# Designing a minibinder against pyridoxamine 5'-phosphate oxidase

The target is pyridoxamine 5'-phosphate oxidase from Actinomycetes.

Target sequence: MDREQIEQELADARELLEQASMARLAYIGPDGLPRVVPIGIFWTGEEIVMSTAATAPKVKALTARPEVALTIEAGDGPGSARALSVRGVVHLTVVDGVVPEYLAAARKNFDAEYAAEFERNCRALYDRMARLAVEPRWARFYDFGAGRVPRFLADLASKSG

Starting binder sequence: GERYRRRLARAKFDAIMNKMVAIFKAAKSGTEEGEREVERRVEELERLIREARGILTPAEVRGVRWGVVQVIDLLPMVLER

Modelled complex:
């Protein structure tokens, strides 16, 4: 999938990316076997950012094998399902203190009182964090609600008719 | 009435949030005592979330869901198995 195609899928998924608070992250563990975990995300407008403690075991695993897959999903009821599937690599950076996008995610998901408390606790807990930025190498946006037909079904329908 | 029910629901949300903070602090200790406390508080957290089912606002539910993911990320026994 070339860069322009990837950028188009992410653009189509913009509303989902702005709404979403978590993904399911797949990666290869230290034993060489696949792992899948839930993880918080923040969409910067350009990057899907995940954060964890610098000492978390996934940091060592991702340093050795940065290839990942993600799913991000939302749905507001029957017939309104949206998903973004991404394959790529993470760019891992260890930062002093707390990853800014982690605190931005907290402000998105908590009211102001609890977001402020979360920030204080994170700054007390973490000397360092790992920032995980996804470089997409493949992406596919699915939107079965809101009157949109998925692109592959639309292609199939126009070929038939 | 309606204001009273909202205040009770918010109190349950506050209890959930306070329990998450307690889990974060216990996890920082890195001791067997801290691990036992994390286990106990996770059990209490699950009960508090169950008791709040159906009465939290969408914004409160979003916060609880996101917060639970952060608790899971802090549980090394879960994340490394």
């Amino acid at each position: 999938m070339d860069r322009e195609q990837i950028e188009q899928e992410l653009a189509d998924a913009r509303e989902l990316l702005e709404q979403a608070s978590m993904a399911r992250l797949a990666y290869i563990g230290p034993d060489g076997l696949p792992r899948v975990v839930p993880i918080g995300i923040f969409w910067t407008g350009e990057e899907i950012v995940m954060s964890t403690a610098a000492t978390a075991p996934k940091v060592k695993a991702l340093t050795a094998r940065p290839e990942v897959a993600l799913t991000i999903e939302a749905g507001d009821g029957p017939g309104s399902a949206r998903a973004l599937s991404v394959r790529g690599v993470v760019h891992l950076t260890v930062v002093d203190g707390v990853v800014p996008e982690y605190l931005a995610a907290a402000r998105k998901n908590f009211d102001a009182e609890y977001a402020a408390e979360f920030e204080r606790n994170c700054r007390a807990l973490y000397d360092r964090m790992a920032r995980l930025a996804v470089e997409p190498r493949w992406a596919r946006f699915y939107d079965f609600g809101a009157g949109r037909v998925p692109r592959f079904l639309a292609d199939l329908a126009s070929k038939s008719g | 009435g309606e204001r009273y029910r909202r205040r009770l629901a918010r109190a349950k949300f506050d209890a959930i949030m306070n329990k998450m903070v307690a889990i974060f602090k216990a996890a920082k200790s890195g001791t067997e005592e801290g691990e036992r406390e994390v286990e106990r508080r996770v059990e209490e957290l699950e009960r508090l979330i169950r008791e709040a089912r159906g009465i939290l606002t969408p914004a409160e539910v979003r916060g609880v869901r996101w917060g639970v993911v952060q608790v899971i990320d802090l549980l090394p026994m879960v994340l490394e198995r």

Every structure and outcome below is a model's prediction, plausible but untested by experiment.

## Helix 1 and the target's F110 to Y114 stretch

The first variant, R10S/G67S, ranks far lower than the starting design, which remains the running best. The binder's R10, in helix 1, forms a salt bridge with the target's D111, whereas the short, neutral serine holds no lasting contact. Binder position 67, in helix 3, only grazes the target's F110 as either residue. The binder's K28 and Q70 also lose hydrogen bonds, and a new salt bridge from its E80 to the target's R35 does not rescue the variant. Either edit could be responsible.

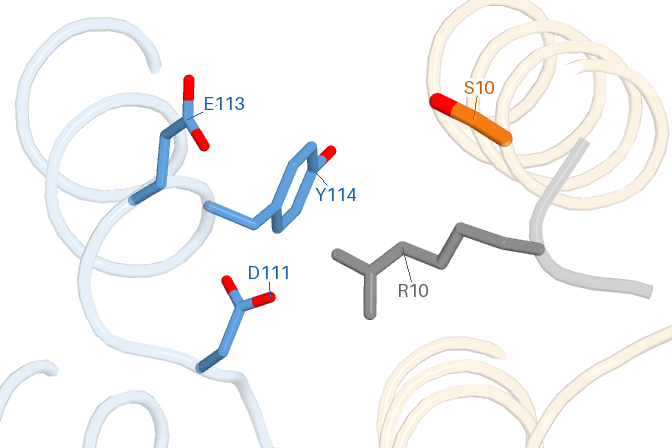
R10S near the target's D111, E113 and Y114, with the old side chain in gray, the new one in orange and target residues in blue. These views use one predicted model apiece and draw its polar contacts as dashes; a bond that most other predictions lack is treated as absent in the text.

A9L/D14E ranks lower and is dropped. Binder position 9 stays clear of the target before and after. The binder's D14 hydrogen-bonds to the target's Y114, and glutamate, with the same charge but one more methylene, loses that contact. This is the visible cost, although the leucine could also be affecting the binder itself.

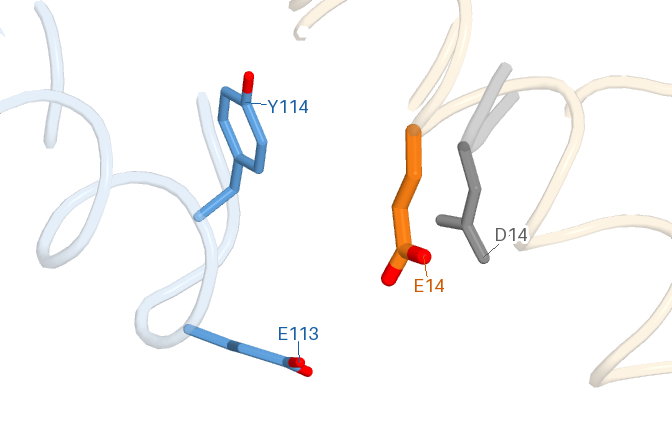
D14E with the target's E113 and Y114.

With M17K/K28A, the design ranks far lower. The binder's M17 lies against the target's F110 and Y114, aromatic rings that suit a flexible, nonpolar side chain. Lysine keeps Y114, leaves F110 and pairs with the target's D111, while the binder's R10 loses its own bridge to that aspartate. Farther along helix 1, A28 still touches the target's L125 but cannot make the lysine's hydrogen bond to the A124 backbone. Trading nonpolar contact for a relocated salt bridge may be costly, though neither edit is tested alone.

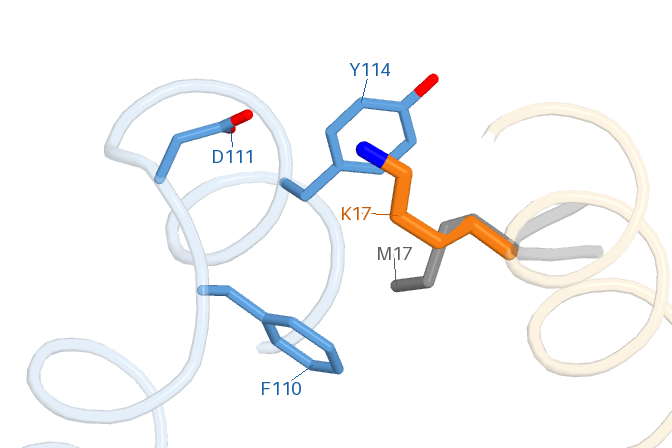
M17K with the target's F110, D111 and Y114.

## Along helix 3

E80F ranks about level with the running best and is not kept. The binder's E80, near the end of helix 3, only brushes the target's P57, and phenylalanine finds no stable partner. A large hydrophobic group seems to offer little without a surface to cover. The binder's F24 picks up the target's L125 here, but it also does so in both far lower variants above, so that contact alone says little.

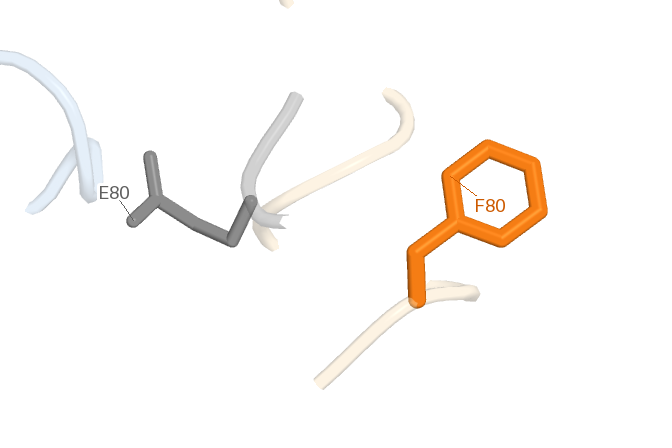
E80F, with the old binder laid onto the new pose and no target residue close enough to be drawn.

D14E/G63P also leaves the ranking essentially unchanged, and the starting design stays. The binder's E14 again lacks the hydrogen bond to the target's Y114. At binder position 63, proline, which has no amide hydrogen, replaces glycine's backbone hydrogen bond to the target's N109 with nonpolar contact to F110. The binder's K25 gains a salt bridge to the target's E117, while its R10 loses the one to D111. Gains may offset losses, and evidently a design can hold its place without either the D14 hydrogen bond or the R10 bridge.

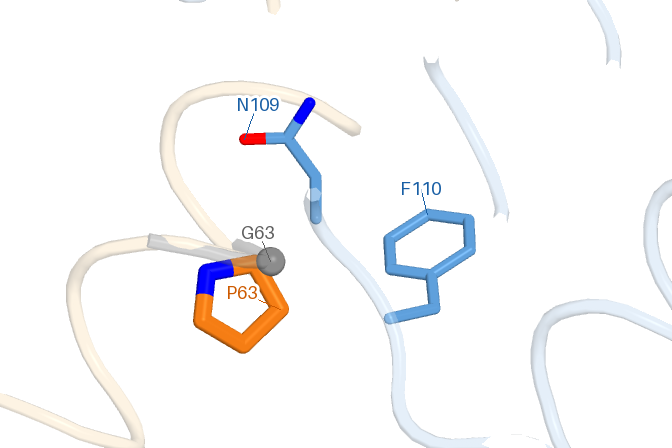
G63P with the target's N109 and F110.

L79M ranks neither higher nor lower to any real degree and is set aside. Neither side chain at this binder position engages the target, so an exchange between similarly sized nonpolar residues has little to alter at the interface.

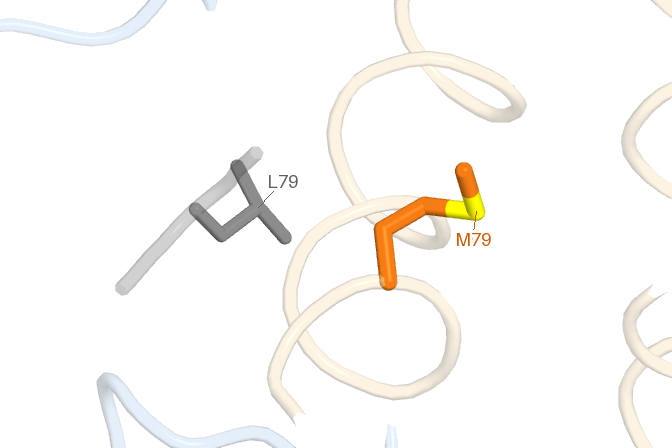
L79M, with the old binder laid onto the new pose and no target residue near enough to show.

The variant L74Q/R81Y ranks lower. The binder's L74 sits just within reach of the target's L125 and Y126, and glutamine adds hydrogen bonds to Y126 and the A53 backbone. The binder's terminal residue, 81, stays off the target in both forms. These contacts do not explain the drop. A polar group must shed water to enter an interface, so new hydrogen bonds need not bring a net gain.

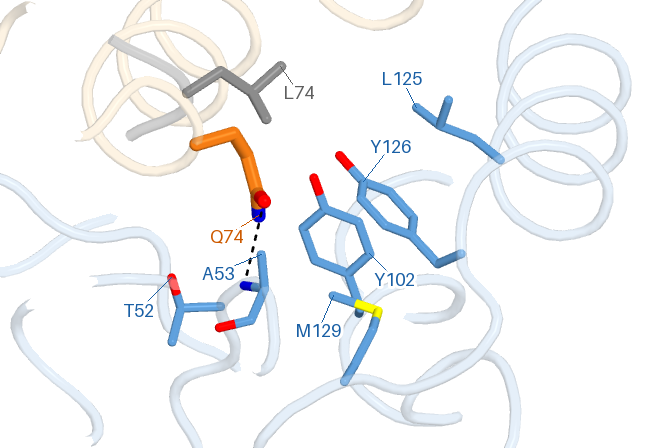
L74Q among the target's T52, A53, Y102, L125, Y126 and M129.

W66V ranks far lower, and this time a single edit is responsible. The binder's W66 nestles among the target's S21, Y102, A105, A106, N109, F110 and F118, a largely nonpolar pocket lined with aromatic rings and small side chains. Valine reaches only N109 and F110. It is hydrophobic too, but probably leaves empty much of the space that the broad indole ring fills.

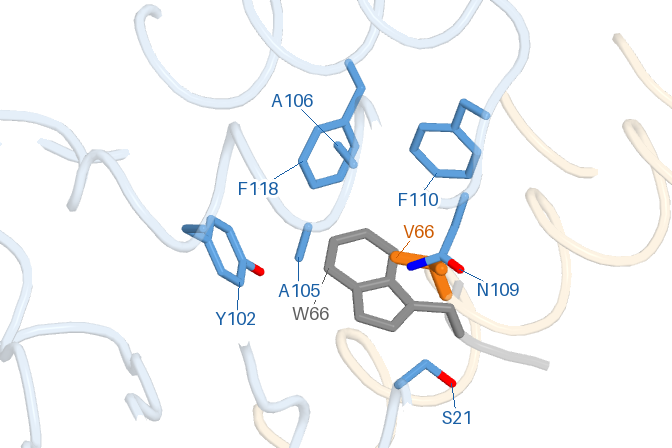
W66V with the target's S21, Y102, A105, A106, N109, F110 and F118.

## The flanks of helix 1 and the aromatic pocket

For K28R/E80D, the ranking holds about steady, and neither edit is carried forward. Arginine at binder position 28 gives up the hydrogen bond to the target's A124 backbone and rests against A124 and L125. The binder's D80, like the glutamate before it, only skims the target's P57. Both edits preserve charge, and the hydrogen bond from position 28 appears dispensable.

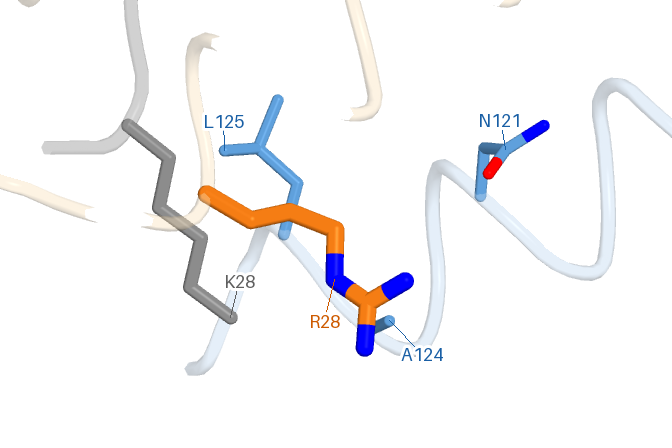
K28R with the target's N121, A124 and L125.

F13P ranks lower than the running best. Proline still touches the target's Y114, as the binder's F13 does, but its neighbours shift. The binder's R10 and D14 lose their polar links to the target's D111 and Y114, and D14 ends up near the like-charged E117. The binder's M17 moves from the target's F110 toward F118 and N121. Proline interrupts a helix's backbone hydrogen bonding, so a distorted helix 1 is a reasonable explanation.

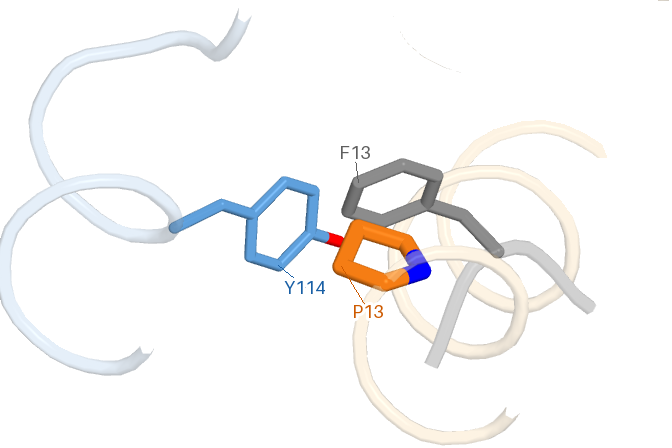
F13P with the target's Y114, the old binder laid onto the new pose.

W66I ranks far lower, leaving the starting design in place. Isoleucine touches the target's S21, M22, N109 and F110, but loses the tryptophan's contacts with Y102, A105, A106 and F118. The binder's I72 also slips off the target's P38. Together with the valine result, this suggests that the pocket needs a large, flat side chain and that a branched aliphatic one is a poor substitute.

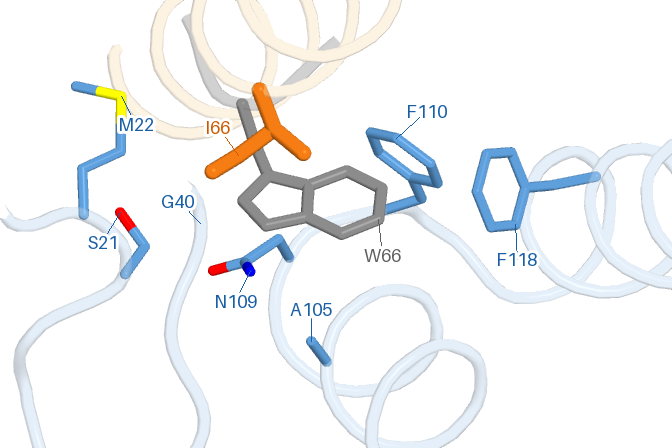
W66I with the target's S21, M22, G40, A105, N109, F110 and F118.

## The target's helical face from K108 to L125

F24M/R62K ranks higher and becomes the running best. The binder's F24 contacts the target's F118, and the more flexible methionine spans both F118 and L125. In helix 3, the binder's R62 only grazes the target's K108 and N109, whereas lysine settles against N109. The binder's V21 now meets the target's N121, and its K28 trades the A124 hydrogen bond for contact with Y126. A closer fit along this face may explain the gain, but the credit cannot be divided between the edits.

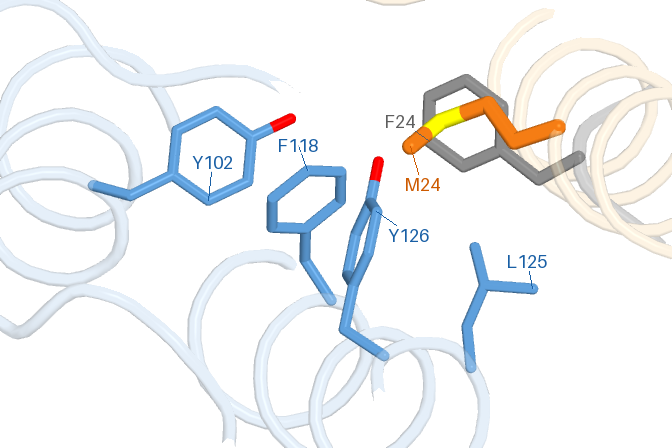
F24M with the target's Y102, F118, L125 and Y126.

Adding V21F to that design ranks higher again, and the running best now carries V21F/F24M/R62K. Valine at binder position 21 reaches only the target's N121, while phenylalanine extends across E117, F118 and N121. The binder's M24 lets go of F118, so the new ring in effect takes over that partner. The binder's R10 also gains a salt bridge to the target's E113, and its F13 reaches F110. Unlike position 80, this site faces a surface that a ring can cover, which probably accounts for the improvement.

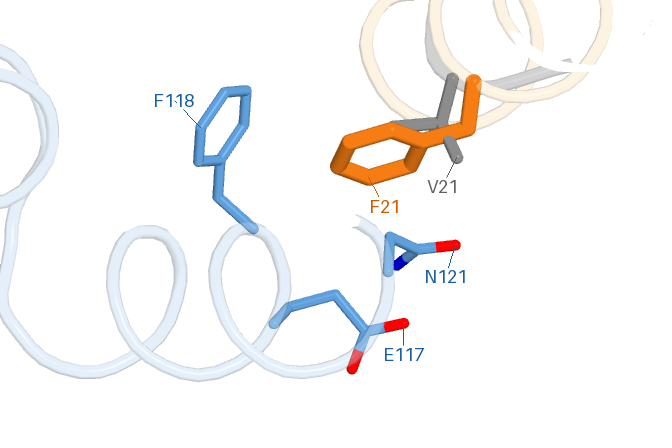
V21F with the target's E117, F118 and N121.

## The rim near the target's P57 and Y126

P76F ranks lower and is discarded. The binder's P76, in helix 3, sits against the target's P57, and phenylalanine contacts V37 instead. The binder's L74 and E80 gain contacts with the target's Y126 and P57, without making up the difference. The compact proline may fit this spot better, or may shape helix 3 in a useful way.

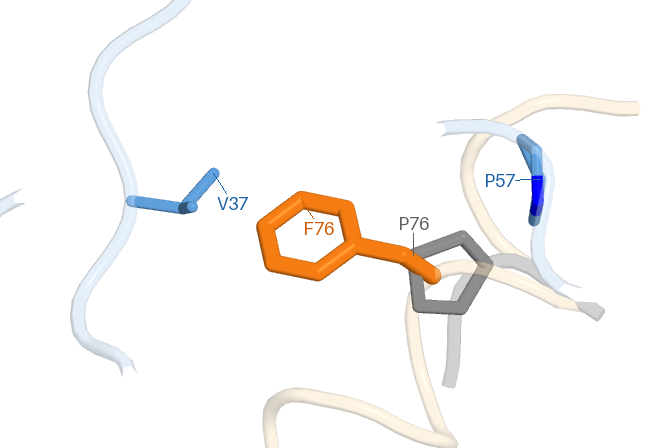
P76F with the target's V37 and P57.

K28Y ranks about the same as the running best, so lysine stays. Tyrosine keeps the lysine's contacts with the target's L125 and Y126, reaches A53 and hydrogen-bonds to the D127 backbone. Meanwhile the binder's M24 loses L125. The exchange may simply balance out, a reminder that a better-connected side chain need not make a better design.

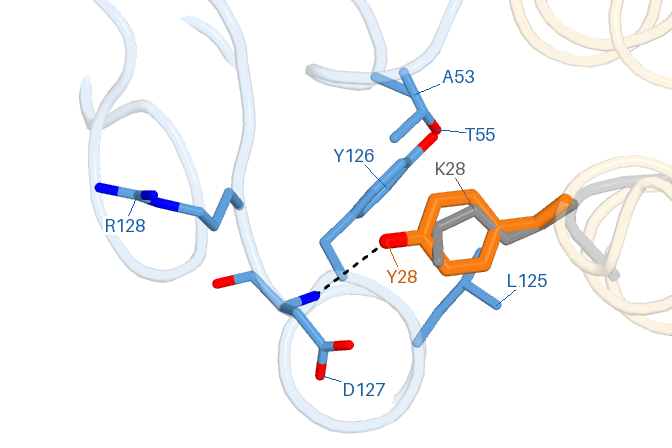
K28Y with the target's A53, T55, L125, Y126, D127 and R128.

K28E/P76A ranks far lower and is not adopted. Glutamate reverses the charge at binder position 28 and keeps the target's L125 while losing Y126. The binder's A76 is only just in touch with the target's P57. Contacts also thin out elsewhere: the binder's F13, D14 and M77 no longer nestle against the target's F110, Y114 and T55, respectively. The spread of these losses suggests a general loosening, which could stem from either edit or both.

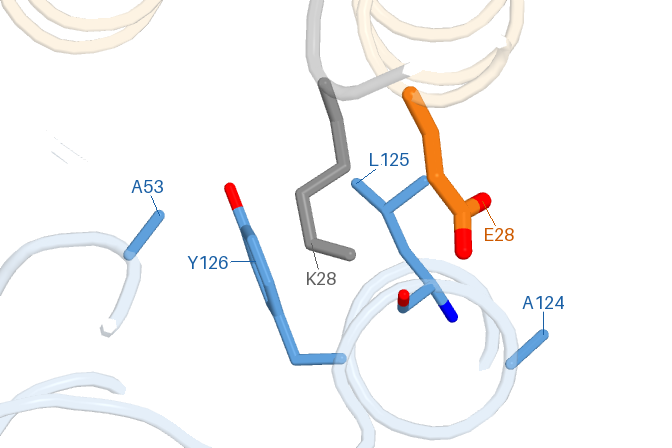
K28E with the target's A53, A124, L125 and Y126.

## The interface as a whole

The best design overall carries V21F/F24M/R62K. It ranks far higher than the starting design, and its interface is predicted with confidence.

Final binder sequence: GERYRRRLARAKFDAIMNKMFAIMKAAKSGTEEGEREVERRVEELERLIREARGILTPAEVKGVRWGVVQVIDLLPMVLER

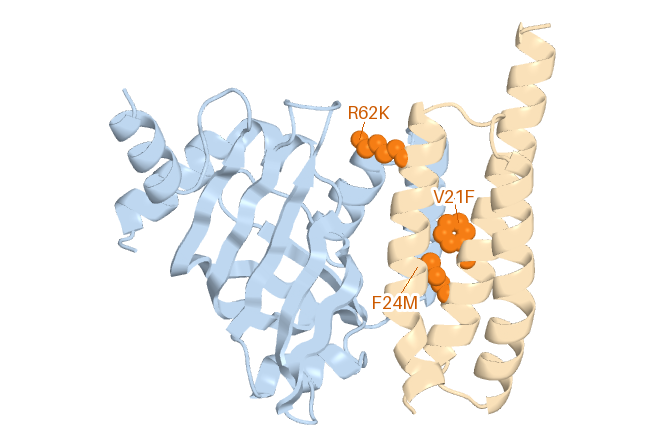
The final complex, with the target in pale blue, the binder in pale orange and side chains that differ from the start as orange spheres.

The predictions most clearly favor keeping tryptophan at binder position 66, in the pocket lined by the target's Y102, F110 and F118. Around it, the binder's V69 and I72 cover the target's P38 region, Q70 hydrogen-bonds to Y102, and D73 links to T52 and K58. Those supporting positions are never edited, so their importance is inferred from contacts alone.

On helix 1, the predictions favor a nonpolar stripe: the binder's F13 and M17 against the target's F110 and Y114, an aromatic ring at 21 against F118, and methionine at 24 against L125. The methionine's benefit is seen only alongside K62, which lies against the target's N109. The binder's R10 complements the target's acidic D111 and E113, and its D14 hydrogen-bonds to Y114, though neither interaction proves indispensable. Position 28 accommodates lysine, arginine or tyrosine, all long enough to lie along the target's surface near L125.

The predictions argue against smaller aliphatic residues at 66, proline at 13 and replacing P76 with phenylalanine. Lysine at 17, glutamine at 74, alanine at 76, and alanine or glutamate at 28 are suspect, although each appears only in a paired edit. Changes at 79 and 80 bring no predicted gain. Added bulk is favored where it covers nearby target surface without displacing a good contact, as the ring at 21 appears to do.